# Fitting a minibinder to a Bacillota helix-turn-helix protein

How does a small protein grip a surface where positive charges and hydrophobic side chains lie side by side? It has to cover the nonpolar atoms while leaving each charge with water or a partner. That is the problem a helix-turn-helix protein from Bacillota poses for this 72-residue minibinder.

The target sequence: MYPRVDKIETGKRIRSLMKVRGLKPTDIQDKLSLCCVQTVYKWMRGESIPSIDILYSLCALLRVNMDSLLVGNKEQIVLENMNRGL

The starting binder: SPPLTPAEERLRLRNKAQIIALLREAAARAPKGAPYINLDVDLNPYLDGLTEEDVDEIARVMEEEVARRAAQ

Backbone model:
């Protein structure tokens, strides 16, 4: 089994990092030159994940590495493998 | 979500306190009249274990610091 990104938890992480930095969705739209602010709301709601180019810029904007921004199920898979004796 | 162990609780509290301290340092260095506080710090070391309640508390501190600077 290969890890996958958790869209819902990643969206919550994006929202949390924005709150810590005092950034509103319109600030993200402006800084990343996004066509509409609804793109940011979709990320926050877990309806989509930013494209790789946007993720690169977003990590720089929020000053976190990509592993801190993206939430996945990697740790859960490791725990499940250990429980199965793998 | 499962309850934190004592060690995890200590780490969570330490991380929250460090972010708040960095926030207040950034506020003290902000130019007079600045409309926002730029927290120009790598947060990766401090993110583990933070809850939504912790994030909300941090956001309230940010708002307080902005208001304090506006009142200077």
């Amino acid at each position: 089994m290969y890890p996958r990104v958790d869209k819902i938890e990643t969206g919550k992480r994006i929202r949390s990092l924005m709150k810590v930095r005092g950034l509103k969705p319109t600030d993200i739209q402006d800084k990343l030159s996004l066509c509409c602010v609804q793109t940011v709301y979709k990320w926050m709601r877990g309806e989509s994940i930013p494209s790789i180019d946007i993720l690169y810029s977003l990590c720089a904007l929020l000053r976190v590495n990509m592993d801190s921004l993206l939430v996945g199920n990697k740790e859960q898979i490791v725990l499940e493998n250990m429980n199965r004796g793998l | 979500s499962p309850p934190l162990t004592p060690a995890e609780e200590r780490l969570r509290l330490r991380n929250k306190a460090q972010i708040i301290a960095l926030l207040r340092e950034a506020a003290a260095r902000a130019p007079k009249g600045a409309p926002y506080i730029n927290l120009d710090v790598d947060l990766n070391p401090y993110l583990d274990g933070l809850t939504e309640e912790d994030v909300d508390e941090i956001a309230r501190v940010m708002e307080e610091e902005v208001a304090r600077r506006a009142a200077q």

All structures and binding changes here come from a computational model that assesses predicted interfaces, and none is measured. Each trial mutates the best binder so far, called the current lead, and is compared with it.

## The binder's loop and second helix

Binder N44, in the loop, lies against target V64 and hydrogen-bonds to S68 and the N65 backbone, while binder M62, in helix 2, touches target R21. Does N44->S/M62->I make the binder less effective?

No, it is predicted to be about equally effective, and the current lead stays. Serine keeps only the bond to target N65, and isoleucine rests on target V20. The pair seems tolerated, though opposing effects could cancel.

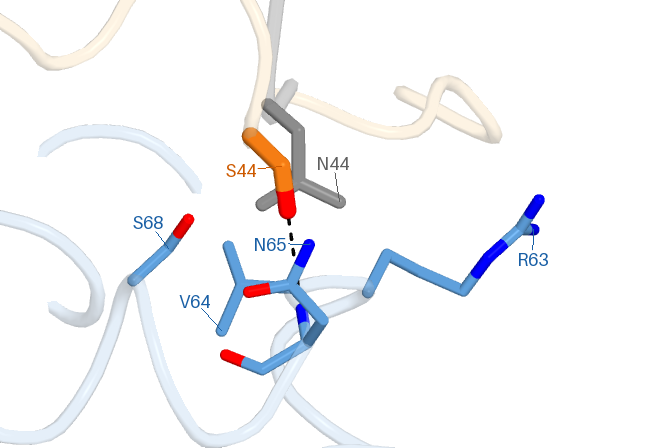
Binder N44->S near target R63, V64, N65 and S68, with the old side chain gray, the new one orange and target residues blue. Dashes in these pictures mark polar contacts in a single prediction; only those that persist from model to model count as bonds in the text.

Binder L39 makes backbone hydrogen bonds to target R21 and R63, and binder M62 leans on that same R21. Is L39->Y/M62->R worth pursuing?

Yes, predicted binding is far better, and both mutations are carried forward. The tyrosine only grazes target R21, but the arginine hydrogen-bonds to its backbone and lies against both R21 and G22. That added polar contact may help, although neither mutation is tested alone.

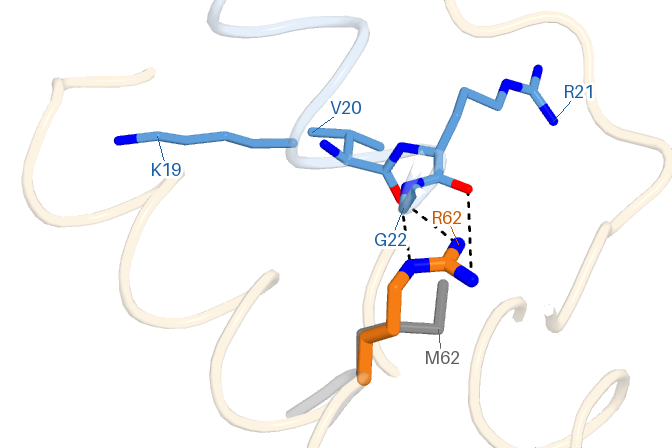
Binder M62->R beside target K19, V20, R21 and G22.

Binder Y39 just brushes target R21, and nearby loop residue L43 covers target V20 and R21. Is Y39->L/L43->Y predicted to bind more strongly?

No, it appears to bind more weakly. The restored leucine makes a backbone hydrogen bond to target R21, and the new tyrosine still covers V20 and R21. These contacts do not explain the decline.

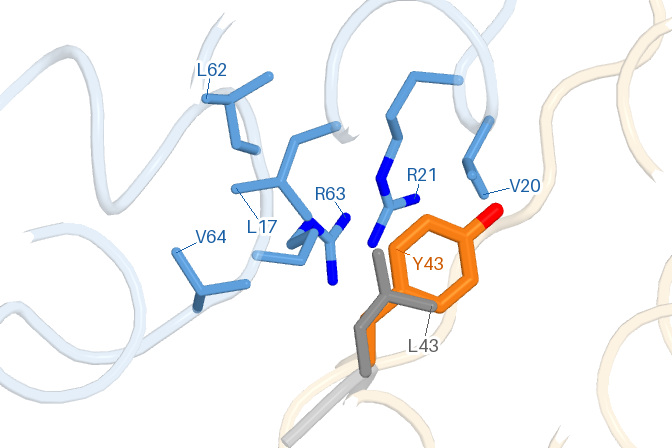
Binder L43->Y among target L17, V20, R21 and V64.

Binder V41 makes a backbone hydrogen bond from the loop to target R21, and D56 in helix 2 forms a salt bridge with target K19. Does V41->Y/D56->K improve binding?

No, the model predicts a large regression and cannot place the binder reliably. Lysine could repel target K19, or tyrosine could crowd the loop.

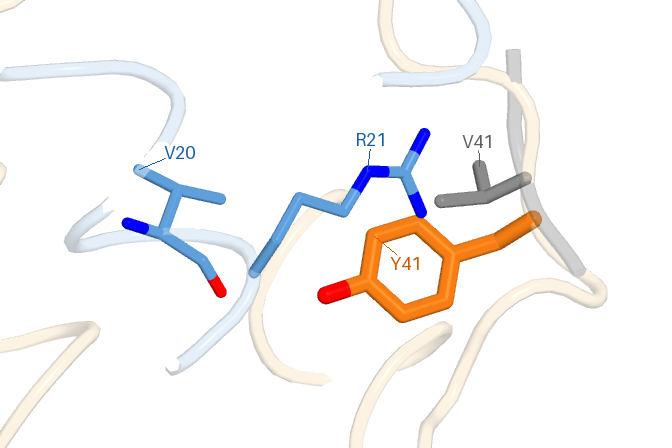
Binder V41->Y with target V20 and R21.

In helix 2, binder D56 pairs with target K19 and binder I58 sits against target V20. After D56->Q/I58->L, does binding go down?

Yes, predicted binding falls sharply, with no dependable arrangement of the complex. Glutamine gives up the negative charge and leucine changes the hydrophobic shape, and either might matter.

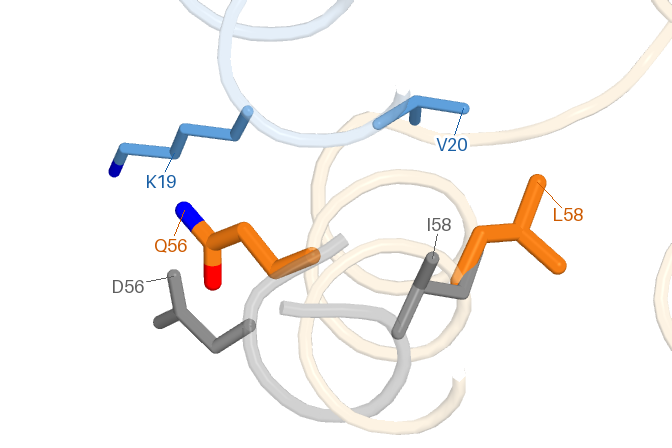
Binder D56->Q/I58->L with target K19 and V20.

## Around target R63, R13 and L17

Binder D40, in the loop, makes only glancing contact with target R63 in the current lead. Does D40->E make the binder less effective?

No, it is predicted to be more effective, and E40 joins the current lead. The glutamate has no lasting target contact, but binder N38 gains a hydrogen bond to the target V20 backbone, and binder L47 reaches target R13. The benefit may be indirect, through a resettling of the loop.

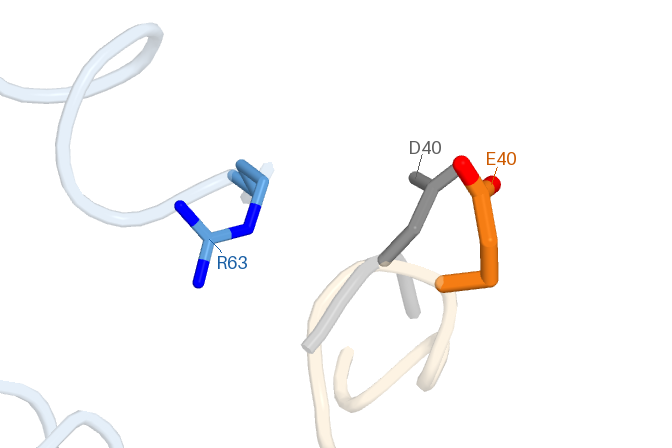
Binder D40->E near target R63.

Binder L47, also in the loop, now rests against target R13 and L17. Is L47->D worth pursuing?

No, it is expected to bind far worse, and its position on the target becomes uncertain. An acid might seem suited to a nearby arginine, but aspartate is short and costly to strip of water, so it probably cannot replace leucine's nonpolar contact.

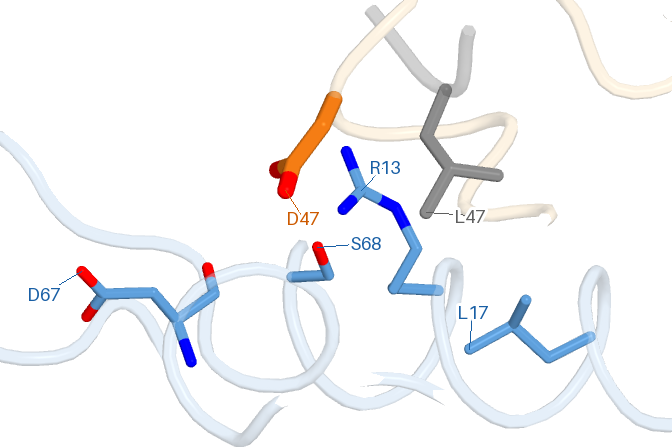
Binder L47->D laid onto the earlier design's pose, near target R13, L17, D67 and S68.

Binder D48, in the loop, and D56 form salt bridges with target R13 and K19, respectively. Is D48->A/D56->L predicted to bind more strongly?

No, it appears to bind much more weakly. Alanine finds no steady partner, and leucine touches target S16. Binder A59 gains contact with target V20, but binder L43 loses it, and binder L47 leaves target R13 and L17. Removing both salt bridges plausibly loosens the neighboring hydrophobic contacts too.

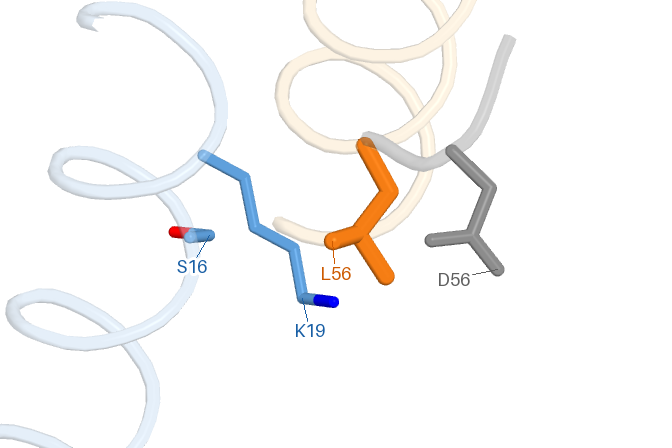
Binder D56->L with target S16 and K19.

Binder N44 touches target V64 and bonds to N65 and S68, while binder R62 lies along target R21 and G22, bonding to the R21 backbone. Does N44->L/R62->L represent an improvement?

No, it is a large predicted regression. Binder L44 meets target R13, L17, V64 and S68, and binder L62 still touches target R21. However, the binder shifts, its N38 loses bonds to target V20 and R21, and its L47 leaves target R13. The new hydrophobic contacts apparently cannot replace hydrogen bonds that may set the binder's alignment.

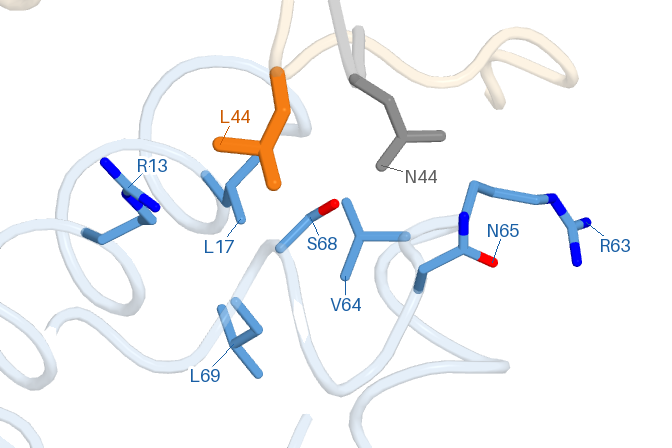
Binder N44->L among target R13, L17, V64, N65 and S68.

## Along target S16 to R21

Binder D56 and A59 both meet target K19 from helix 2, through a salt bridge and close packing, respectively. After D56->H/A59->M, does binding drop?

Yes, it drops steeply in the model, which finds no convincing placement. Mostly neutral histidine is probably a poor substitute for the acid, and methionine may be too large for alanine's space.

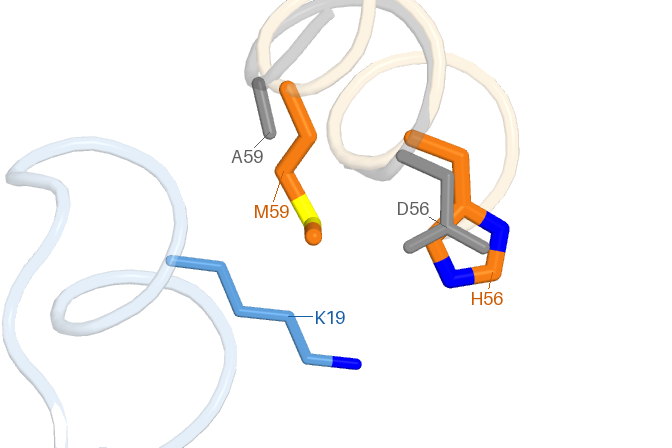
Binder D56->H/A59->M around target K19.

On the same helix, binder V55 touches target S16 and K19, and binder I58 touches target V20. Does V55->I/I58->A make the binder less effective?

Yes, it is predicted to be far less effective, and the bound geometry is unclear. Alanine may leave target V20 poorly covered, though the extra bulk at binder position 55 could also contribute.

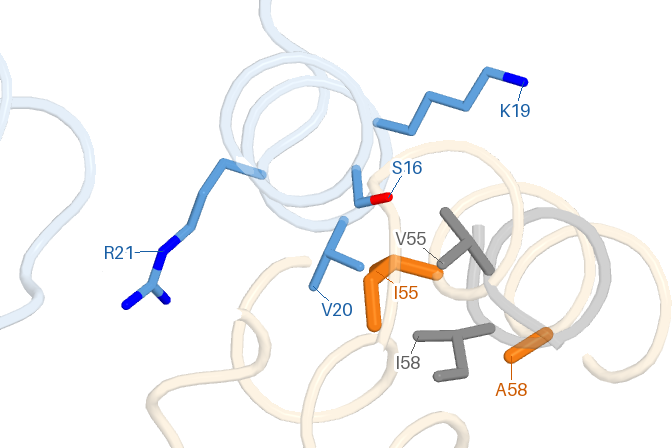
Binder V55->I/I58->A laid onto the earlier design's pose, beside target S16, K19, V20 and R21.

Back in the loop, binder L43 still covers target V20 and R21. Is L43->Y worth pursuing on its own?

No, computed binding is far worse, and the tyrosine holds no consistent contact with the target. Its rigid ring and polar tip probably fit less well than leucine, which may also account for the earlier decline with Y39->L/L43->Y.

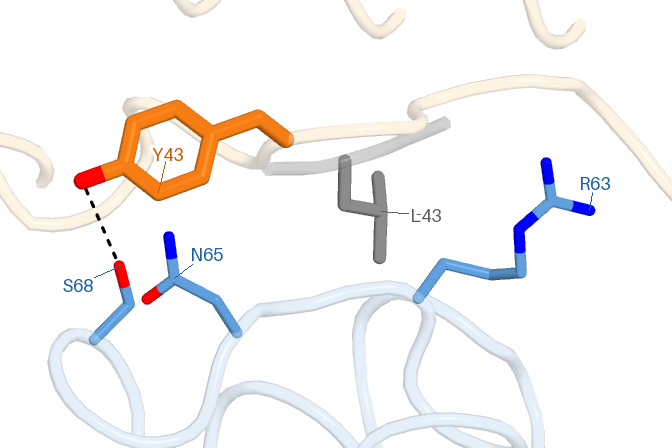
Binder L43->Y with the old binder laid onto the new pose, near target R63, N65 and S68.

With binder L43 against target V20 and R21, and binder D56 paired with target K19, is L43->A/D56->S predicted to bind more strongly?

No, it appears far weaker, and no trustworthy complex emerges. The small replacements presumably sacrifice both hydrophobic cover and charge pairing, in unknown shares.

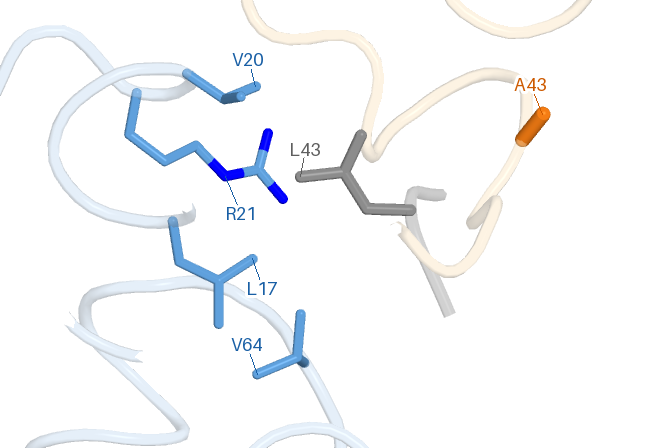
Binder L43->A laid onto the earlier design's pose, near target L17, V20, R21 and V64.

## Loop and helix contacts around target V20

Binder N38, in the loop, hydrogen-bonds to the target V20 backbone and makes a backbone bond to R21, while binder L47 touches target R13 and L17. Does N38->Y/L47->E improve binding?

No, the prediction is a large regression, with the binder's placement unresolved. This echoes the result for aspartate at binder position 47, although the bulky tyrosine may share responsibility.

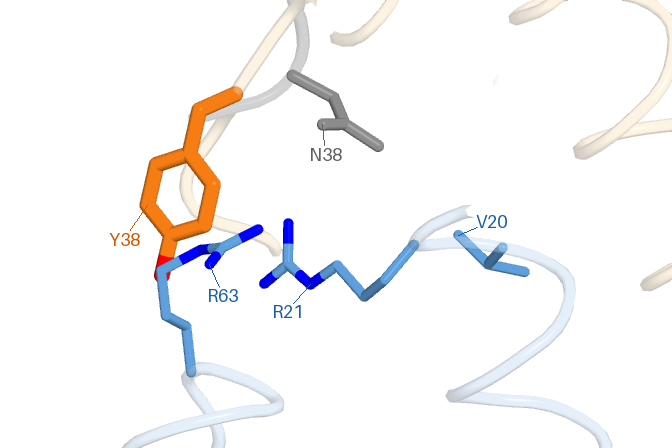
Binder N38->Y laid onto the earlier design's pose, near target V20, R21 and R63.

Binder N44 contacts target V64, N65 and S68, and binder I58 rests on target V20. After N44->Y/I58->L, does binding go down?

Yes, predicted binding falls a long way. Tyrosine lies against target R13 and S68 without asparagine's hydrogen bonds, while leucine stays on target V20. Binder E40 gains a salt bridge to target R63, but binder N38 loses its bond to target V20. The contacts point toward position 44 as the cause, though I58->L is never tested alone.

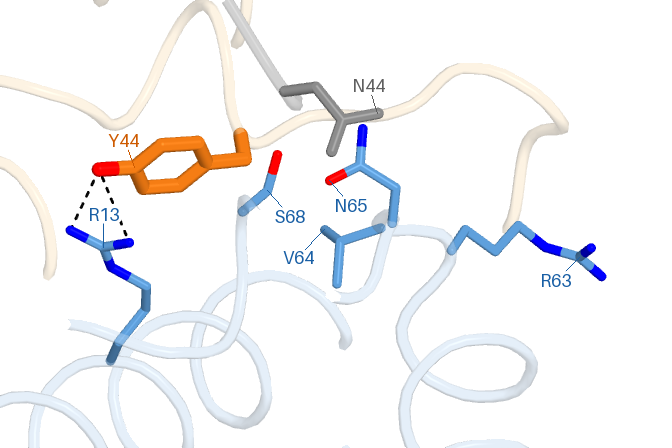
Binder N44->Y among target R13, R63, V64, N65 and S68.

Binder N38 bonds to target V20 and R21, and binder V55 sits against target S16 and K19. Does N38->G/V55->F make the binder less effective?

No, it is predicted to be far more effective, and both mutations enter the current lead. Phenylalanine lies against target R13 and S16, while glycine hardly reaches target R21. Binder Y36 now meets target L23, and binder Y39 gains a backbone bond to target R21 and a bond to the target L61 backbone. In exchange, binder N44 loses its bond to target S68, and binder L47 leaves target R13 and L17. The ring may offer the arginine a broad surface, while glycine may let the loop settle closer.

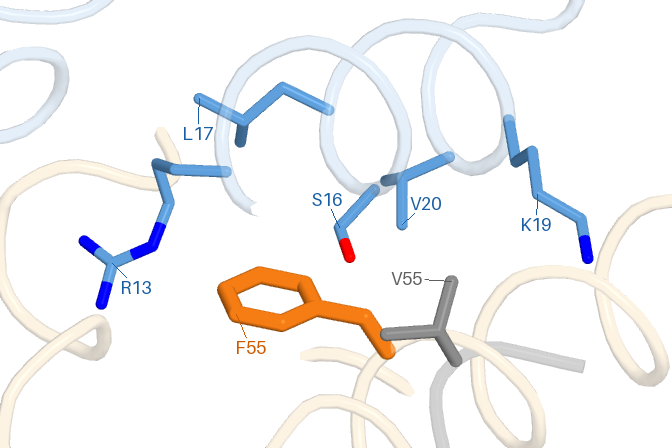
Binder V55->F beside target R13, S16, L17, K19 and V20.

Binder F55 now covers target R13 and S16. Is F55->V, with G38 retained, worth pursuing?

No, it is expected to bind far worse, so F55 stays. Valine returns to target S16 and K19, binder L47 regains target L17, and binder R62 regains its bond to the target R21 backbone. However, binder E40 loses a backbone bond to target R63, and binder D56 loses a salt bridge to target R15. This isolates a contribution from phenylalanine when G38 is present, perhaps through how the ring seats helix 2.

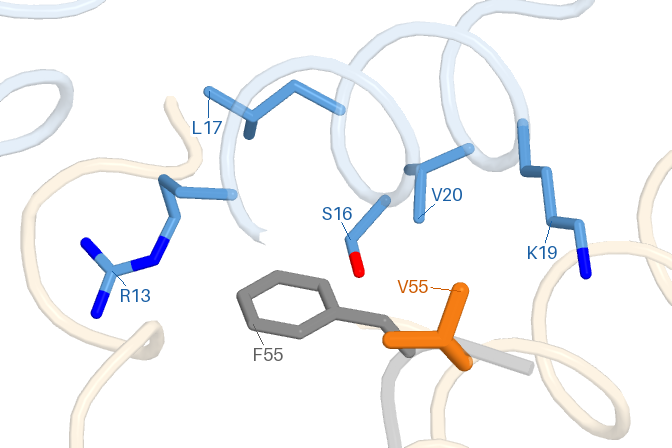
Binder F55->V beside target R13, S16, L17, K19 and V20.

## The whole interface

The best design overall carries N38->G/L39->Y/D40->E/V55->F/M62->R. It is predicted to bind far better than the starting binder, and its interface is modelled with confidence.

Its sequence: SPPLTPAEERLRLRNKAQIIALLREAAARAPKGAPYIGYEVDLNPYLDGLTEEDFDEIARVREEEVARRAAQ

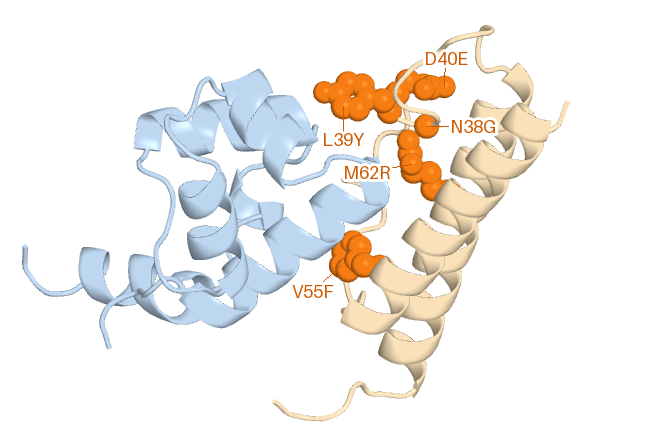
The whole final complex, with the target pale blue, the binder pale orange and side chains that differ from the start as orange spheres.

What does this target want from a binder? On helix 2, the predictions favor aromatic F55 against target R13 and S16, hydrophobic I58 on target V20, small A59 beside target K19, and long, polar R62 along target R21. Acids complete this face, with binder E52 pairing with target R15, and binder D56 with target R15 and K19. Of these binder residues, only F55 is tested in isolation.

In the binder's loop, the predictions favor leucine at 43, over target V20 and R21, and at 47, which ends up against target V64. Position 44 seems to suit a compact hydrogen-bonding side chain for the target N65 backbone, and glutamate is preferred to aspartate at 40. Beside flexible G38, binder Y39, E40 and V41 make backbone hydrogen bonds along target R21 and R63, while binder Y36 covers target L23.

The predictions argue against an acid at binder position 47, tyrosine at 43, and a return to valine at 55. On the less direct evidence of paired mutations, they also discourage bulky side chains at 44 and any loss of the negative charge at 56.